# Changing a minibinder against a Rhodococcus acetyltransferase domain protein

The surface this binder covers on its target, an acetyltransferase domain protein from Rhodococcus, is a patchwork of strands, helices and loops. Acidic side chains and arginines lie among aromatic rings and small nonpolar residues. The minibinder, 82 residues long, lays its second and third helices across this patch.

Target sequence: MLELRRTDGSDPEFRALAAALDGDLHSRYGNDQDAYTGFNELAADAVVVVAYEEGIAVGCGAFRPHDEHRVELKRMYVADTHRGRGIARAVLGALEEWARRAGFAGAVLETGVLQTEAMALYRRSGYEEVENFGPYIGMPLSVCFAKVL

Starting binder: GIDIDSPDLDQNDIAELLRQWGKSDQKSPEMPAFMRRIKNRFFDLYDAGKVSDEVKALFLKYFLAFSKAVKEAAEEARRNNQ

This is the structural model for those sequences.
Amino acid sequence: MLELRRTDGSDPEFRALAAALDGDLHSRYGNDQDAYTGFNELAADAVVVVAYEEGIAVGCGAFRPHDEHRVELKRMYVADTHRGRGIARAVLGALEEWARRAGFAGAVLETGVLQTEAMALYRRSGYEEVENFGPYIGMPLSVCFAKVL
Amino acid sequence: GIDIDSPDLDQNDIAELLRQWGKSDQKSPEMPAFMRRIKNRFFDLYDAGKVSDEVKALFLKYFLAFSKAVKEAAEEARRNNQ
């Protein structure tokens, strides 16, 4: 049975999953820089969801305010051994609902062009590709998505 | 004072805690933990159907202010590490 828990960036289970995500990104992009500057607690303003299956943390995601109307989704990850079970979609749905409860009318996100499974998830979840925003402007390996909540 | 951990905490208590946070030094090191606790209790009350539109708007106002303060603190820390 899948259980979704609302938490924050100080949660040790979230931190472990975020570290696994950072390792995956490093292995795909070959980054020499220490990627762990964000490895500690995600920003204090983050709302975090951790997904548990049989008491084991297997997936996560987070959002932060992007502007007064929208959140930015970040740190979406599901453990490799648990992919293909709808966990990412469940985490995304919980984040969207909590963003709506907090008063936001929309969500935006960035993902890499190599993240084809993530892009497919977002398209099936009602997200549409939009022009890159913020630090992603002019970055050809970044794809940005948005949804009205 | 208000006991933020009380099982009897209500939306008026949340509104008062938000106002207290708003009057504090936003950059002091204890304020992020304080706002995280307020945020968590706000969502608990919201899930129970116990939050008015007025308190929801008040929460959003201060959550956005908190997010701005967090972003500014992170930018300052990066400059000081240069």

All structures here are modeled, and the effects on binding are estimates that no experiment has tested. Each trial alters the parent sequence, meaning the best design so far, and is compared with it.

## Trial 1: K56Q+L64N

Does K56Q+L64N leave binding unchanged?

Result: No, predicted binding goes down sharply. In the parent's third helix, Leu64 rests against target Pro65, Glu68 and Phe104, while Lys56 only grazes the surface. The variant cannot be placed reliably. Losing nonpolar contact at position 64 is a plausible cause, though the changes are not separated.

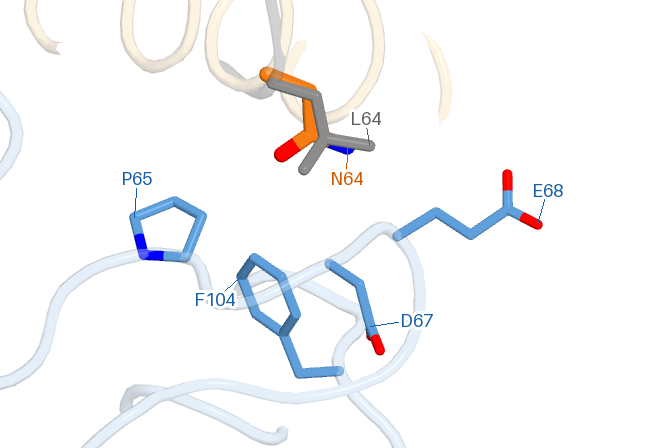
L64N overlaid on the parent's pose, with the old side chain gray, the new one orange, and target Pro65, Asp67, Glu68 and Phe104 blue. The close-ups each come from a single predicted structure, whose polar contacts are dashed; the text goes by what most predictions agree on, which may be fewer bonds.

## Trial 2: F43E+F66I

Is binding better after F43E+F66I, or not?

Result: Not better; it is predicted to be worse. Binder Phe43, in the second helix, covers target Arg6, Val47 and Ala102, and binder Phe66, in the third, meets target Ala44 and Asp45. The variant's position is uncertain, but burying a charge where a ring sat may be costly.

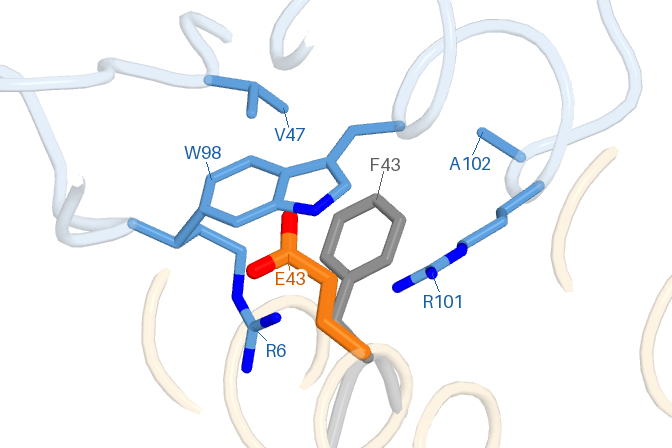
F43E overlaid on the parent's pose, near target Arg6, Val47, Trp98 and Ala102.

## Trial 3: L60R

For binding to the target, is L60R an upgrade or a downgrade?

Result: A large predicted upgrade, and it becomes the parent sequence. Leu60, in the binder's third helix, lies against target Gly103 and Phe104. Arginine keeps that contact and adds hydrogen bonds to the backbone of target Glu68, Ala102 and Gly103. Its long stem probably stands in for leucine while its tip donates to carbonyl oxygens.

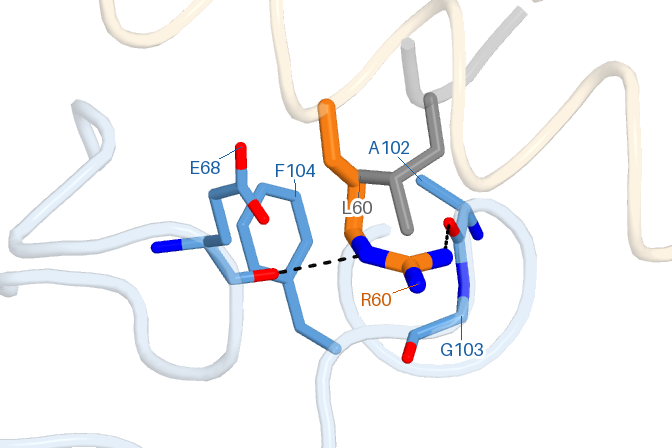
L60R beside target Glu68, Ala102, Gly103 and Phe104.

## Trial 4: Y46V+F63Y

Which direction does binding move with Y46V+F63Y?

Result: Upward in the prediction, and both changes carry forward. Binder Tyr63 keeps the ring against target Asp45, Pro65 and Phe104 and adds a hydrogen bond to the Asp45 backbone. Binder Val46 touches target Arg101, as tyrosine did. Hydrogen bonds also appear from binder Asp47 to target Trp98 and from binder Lys56 to the target Arg101 backbone. Neither change can take sole credit.

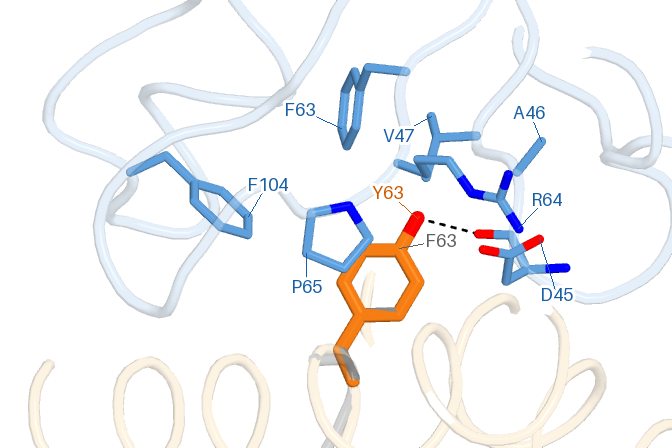
F63Y among target Asp45, Val47, Phe63, Pro65 and Phe104.

## Trial 5: M31G+P32I

What does M31G+P32I do to affinity for the target?

Result: It raises predicted affinity, and both changes join the parent sequence. In the binder's second helix, position 31 has no lasting target contact and position 32 only brushes target Ala44, before and after. These contacts do not explain the gain.

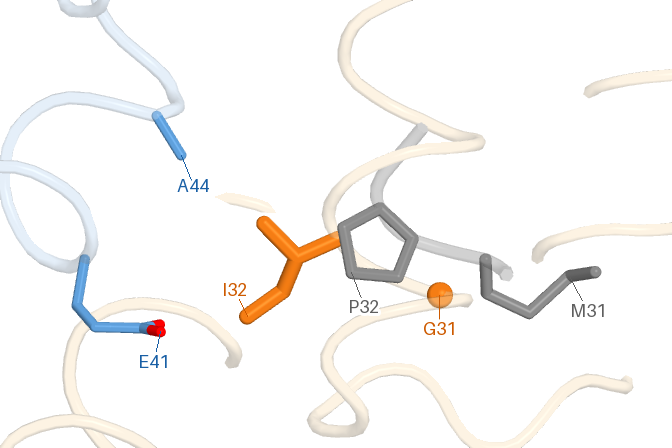
M31G and P32I, with target Glu41 and Ala44.

## Trial 6: Q20E+V51A

Does binding rise after Q20E+V51A?

Result: No, predicted binding stays flat, and the parent sequence stands. Binder positions 20, in the first helix, and 51, in a loop, remain off the interface. The salt bridge from binder Asp47 to target Arg101 disappears at no evident cost.

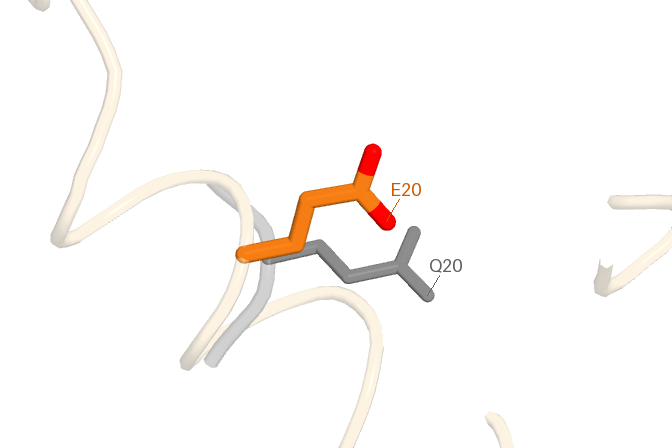
Q20E, with no target residue close enough to draw.

## Trial 7: K39M+R60F

Does K39M+R60F leave binding unchanged?

Result: No, modeled binding goes down. Binder Phe60 still covers target Gly103 and Phe104 but cannot make arginine's hydrogen bonds. Binder Met39 likewise keeps surface contact while losing lysine's bond to the target Ala46 backbone. Packing alone seems a poor replacement at one or both sites.

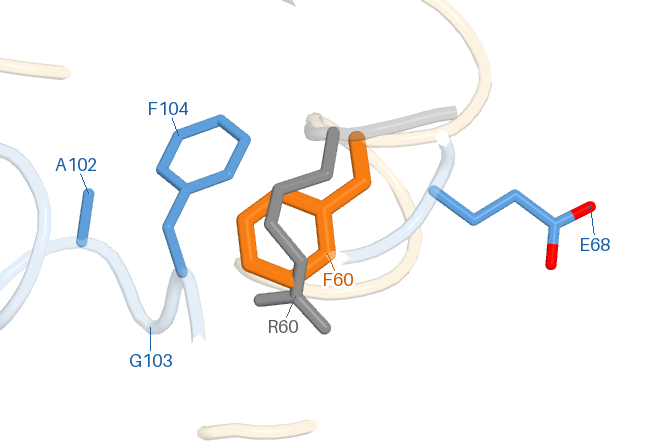
R60F beside target Glu68, Ala102, Gly103 and Phe104.

## Trial 8: F43M+S67H

Is binding better after F43M+S67H, or not?

Result: Not better; the prediction is about the same, so neither change is kept. Binder Met43 retains the ring's contacts with target Arg6, Val47 and Trp98, and binder His67 hydrogen-bonds to target Asp45 as serine did. Each appears to preserve the useful chemistry.

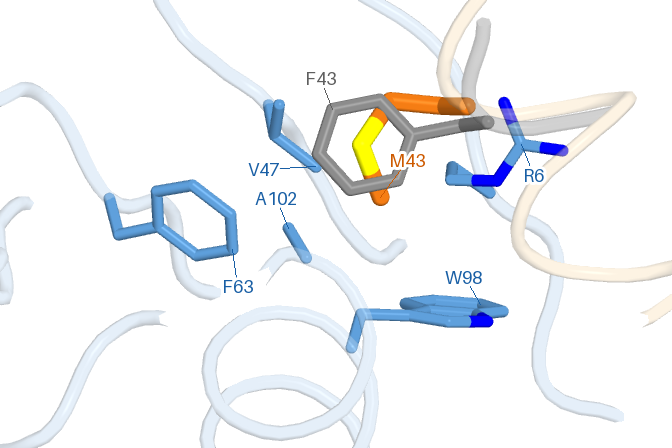
F43M among target Arg6, Val47, Trp98 and Ala102.

## Trial 9: R60E+F66K

Is R60E+F66K an upgrade or a downgrade for binding?

Result: A large predicted downgrade. No dependable bound arrangement emerges. Glutamate at binder position 60 cannot donate arginine's hydrogen bonds and may be repelled by the target's carbonyls and Glu68. Removing binder Phe66 from target Ala44 and Asp45 could also contribute.

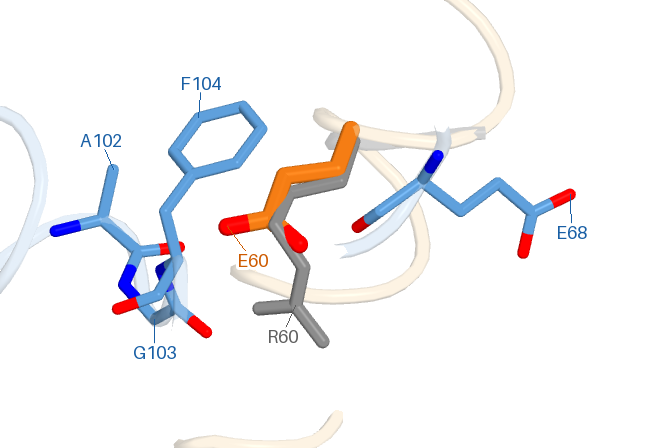
R60E overlaid on the parent's pose, near target Glu68, Ala102, Gly103 and Phe104.

## Trial 10: L58E

Which way does binding move with L58E?

Result: Nowhere; computed binding stays level and the change is dropped. Although position 58 lies in the binder's third helix, neither leucine nor glutamate steadily meets the target, which probably explains the tolerance.

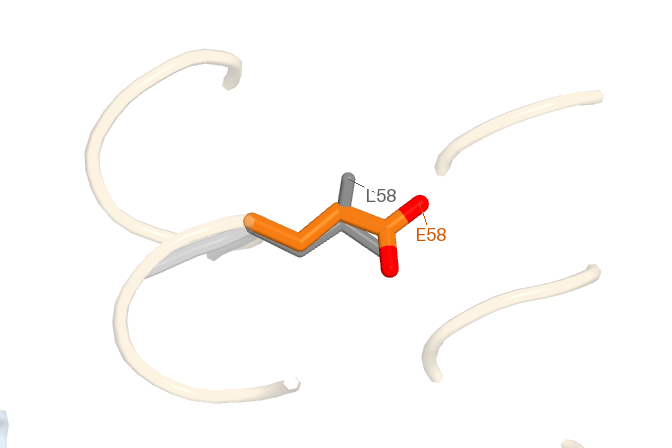
L58E, with no target residue within drawing range.

## Trial 11: K61R+L64Y

What does K61R+L64Y do to affinity?

Result: It leaves predicted affinity about the same, and the parent sequence stays. Binder Arg61 settles against target Glu68, which lysine only skimmed. Binder Tyr64 keeps leucine's contacts with target Pro65 and Asp67 and adds His66 and Glu68. The wider footprint brings no evident benefit.

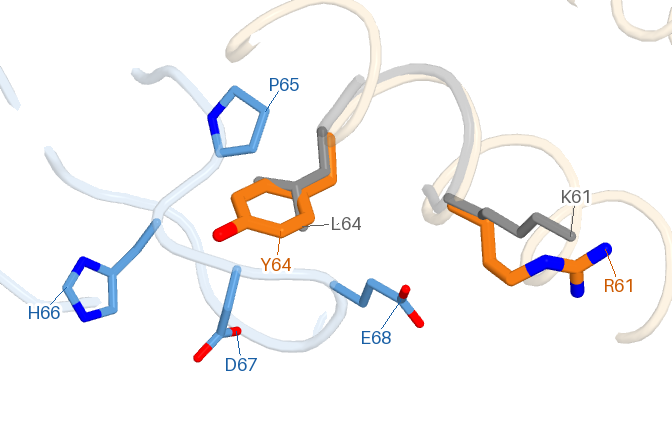
K61R and L64Y beside target Pro65, His66, Asp67 and Glu68.

## Trial 12: F66H

Does binding rise after F66H?

Result: No, it stays flat in the model, so binder Phe66 remains. Histidine still leans on target Asp45 and trades packing against target Ala44 for a hydrogen bond to its backbone, apparently an even exchange.

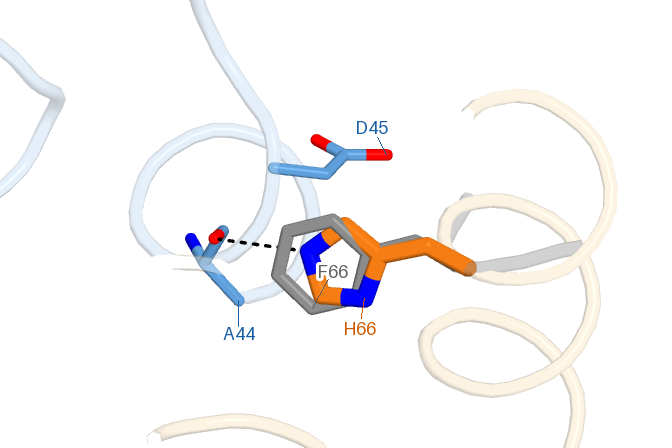
F66H beside target Ala44 and Asp45.

## Trial 13: I32H

Does I32H leave binding unchanged?

Result: Yes, predicted binding is essentially unchanged, and isoleucine stays. Binder His32 meets target Ala44 more fully, but this peripheral contact seems to add little.

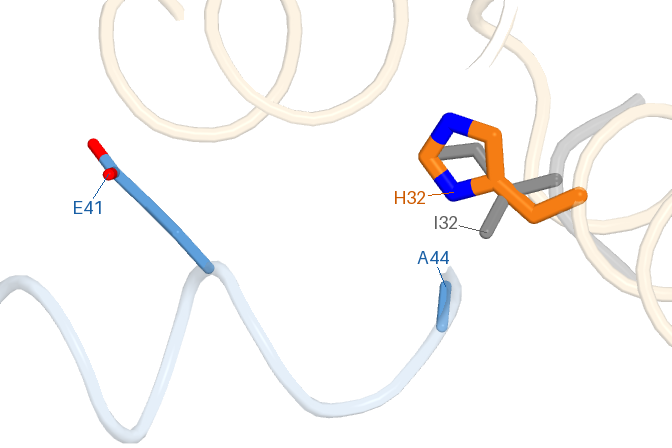
I32H near target Glu41 and Ala44.

## Trial 14: K61R+Y63F

Is binding better after K61R+Y63F, or not?

Result: Not better; it is predicted to match the parent sequence, which is retained. Binder Phe63 keeps the ring contacts but loses the bond to the target Asp45 backbone. Binder Arg61 meets target Glu68, and binder Arg78 gains a salt bridge to target Glu41. The hydroxyl may matter little, or these gains may offset its loss.

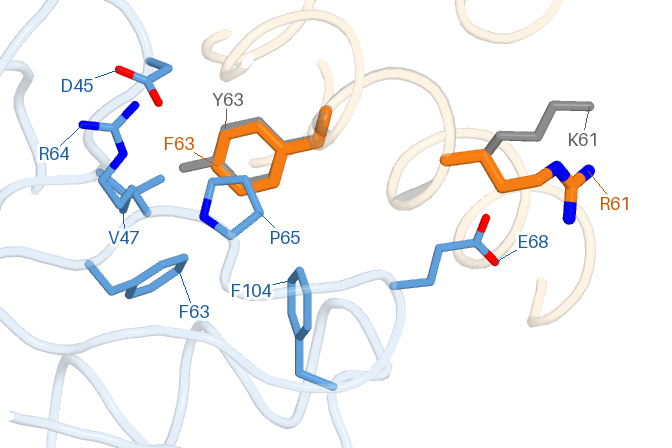
K61R and Y63F, with target Asp45, Pro65, Glu68 and Phe104.

## Trial 15: K56L

For binding, is K56L an upgrade or a downgrade?

Result: Neither; a predicted sideways move that is not kept. Binder Leu56 still touches target Ala102 but loses lysine's hydrogen bond to the target Arg101 backbone. New backbone bonds linking binder Val46 and Asp47 to that arginine may compensate.

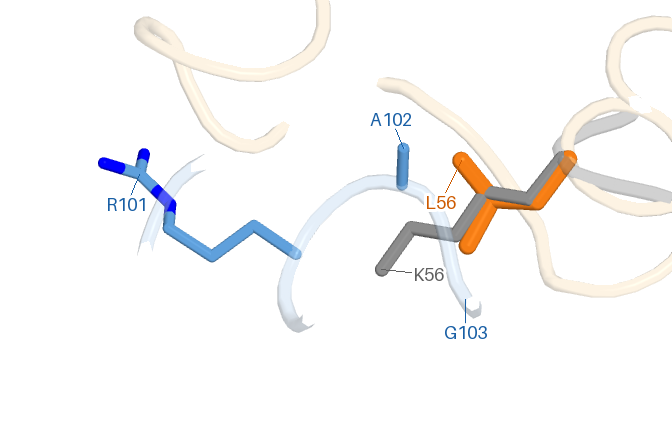
K56L beside target Arg101, Ala102 and Gly103.

## Trial 16: V46L

Which direction does binding move with V46L?

Result: Nowhere, by the prediction, so valine stays. Binder Leu46 reaches target Ala102 and adds a backbone hydrogen bond with target Arg101. Neighboring Asp47 loses its links to target Arg6 and Trp98, perhaps canceling any gain.

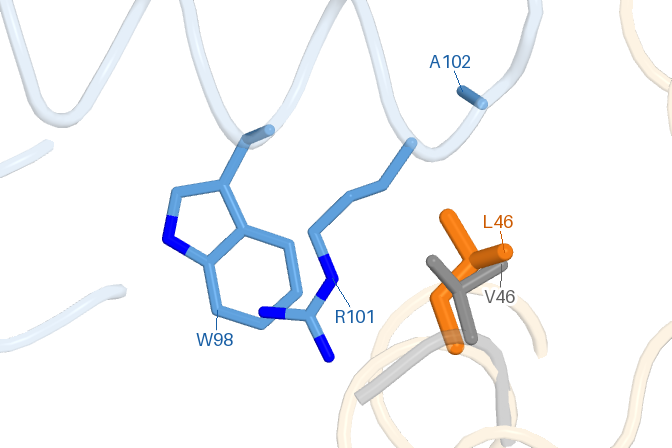
V46L near target Trp98, Arg101 and Ala102.

## Trial 17: L9V+I38V

What does L9V+I38V do to affinity?

Result: It leaves expected affinity much as it was, and neither change carries forward. Both trim nonpolar binder side chains, in a loop and the second helix respectively, with no persistent target contact before or after.

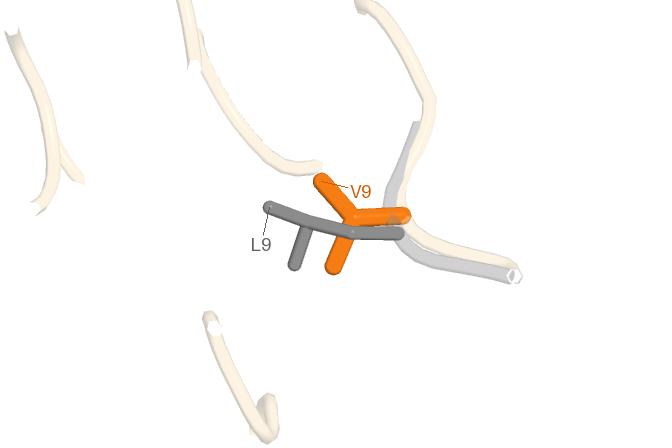
L9V, with no target residue near enough to show.

## Trial 18: F42Y+D47V

Does binding rise after F42Y+D47V?

Result: No, modeled binding stays flat, and the parent sequence holds. Binder Tyr42 has less contact with target Ala102 than phenylalanine did. Binder Val47 gives up salt bridges to target Arg6 and Arg101 and a hydrogen bond to Trp98, gaining a backbone bond to Arg101. Those charge pairs may be worth little in competition with water.

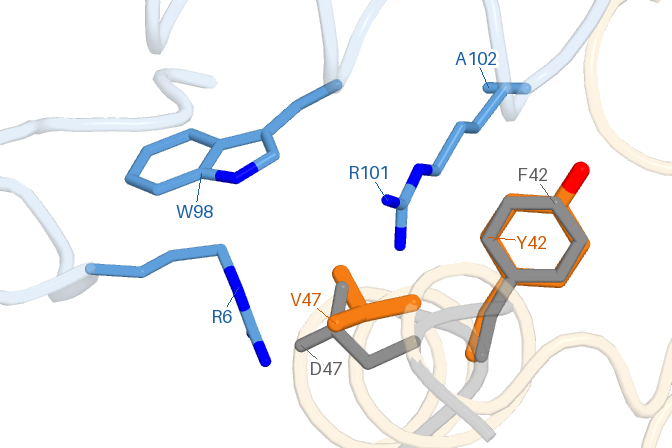
F42Y and D47V, with target Arg6, Trp98, Arg101 and Ala102.

## Trial 19: Q20E+K39M

Does Q20E+K39M leave binding unchanged?

Result: Yes, predicted binding is about the same, and the pair is not kept. Binder Glu20 stays off the interface, while Met39 loses lysine's bond to the target Ala46 backbone. Tolerance of K39M here suggests that R60F drives the drop in trial 7.

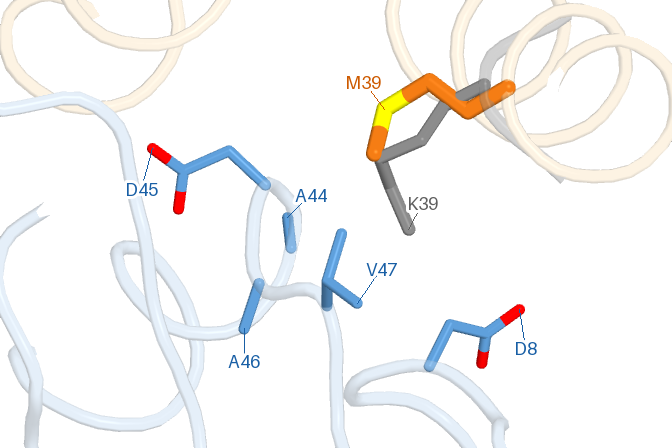
K39M near target Ala44, Asp45, Ala46 and Val47.

## The best design: M31G+P32I+Y46V+L60R+F63Y

The trial 5 design, which includes the changes from trials 3 and 4, ranks best. Its interface is confidently modeled, and it is predicted to bind far better than the start.

Final sequence: GIDIDSPDLDQNDIAELLRQWGKSDQKSPEGIAFMRRIKNRFFDLVDAGKVSDEVKALFRKYYLAFSKAVKEAAEEARRNNQ

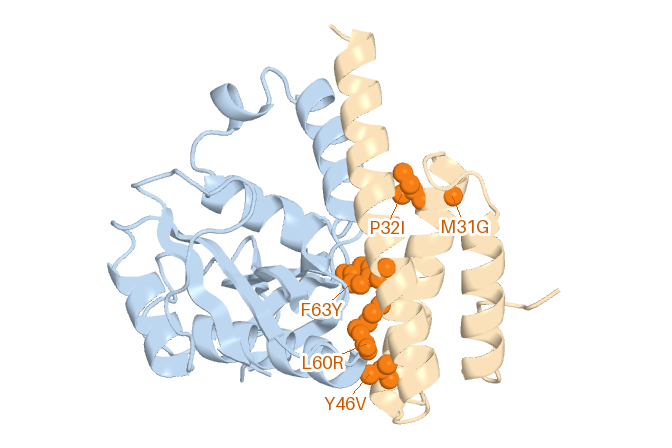
The final complex, with the target pale blue, the binder pale orange, and side chains that differ from the start as orange spheres.

## What this target wants from a binder

Above all, the predictions favor arginine at binder position 60, donating hydrogen bonds to the backbone of target Glu68, Ala102 and Gly103. Leucine there ranks far lower, and paired changes that introduce phenylalanine or glutamate also lose ground.

Around it, they favor nonpolar bulk on the binder: phenylalanine or methionine at 43 over target Val47 and Trp98, an aromatic ring at 63 against target Pro65 and Phe104, and leucine or tyrosine at 64. Near target Asp45, they accept phenylalanine or histidine at binder position 66 and a hydrogen-bonding serine or histidine at 67. Binder Gly31, Ile32 and Val46 come from favored pairs, with their individual roles unresolved.

The predictions caution against glutamate at binder positions 43 or 60, asparagine at 64 and lysine at 66, although each appears only alongside another change. The charged side chains at binder positions 39, 47 and 56 look replaceable, and extra contact at the rim brings no predicted gain.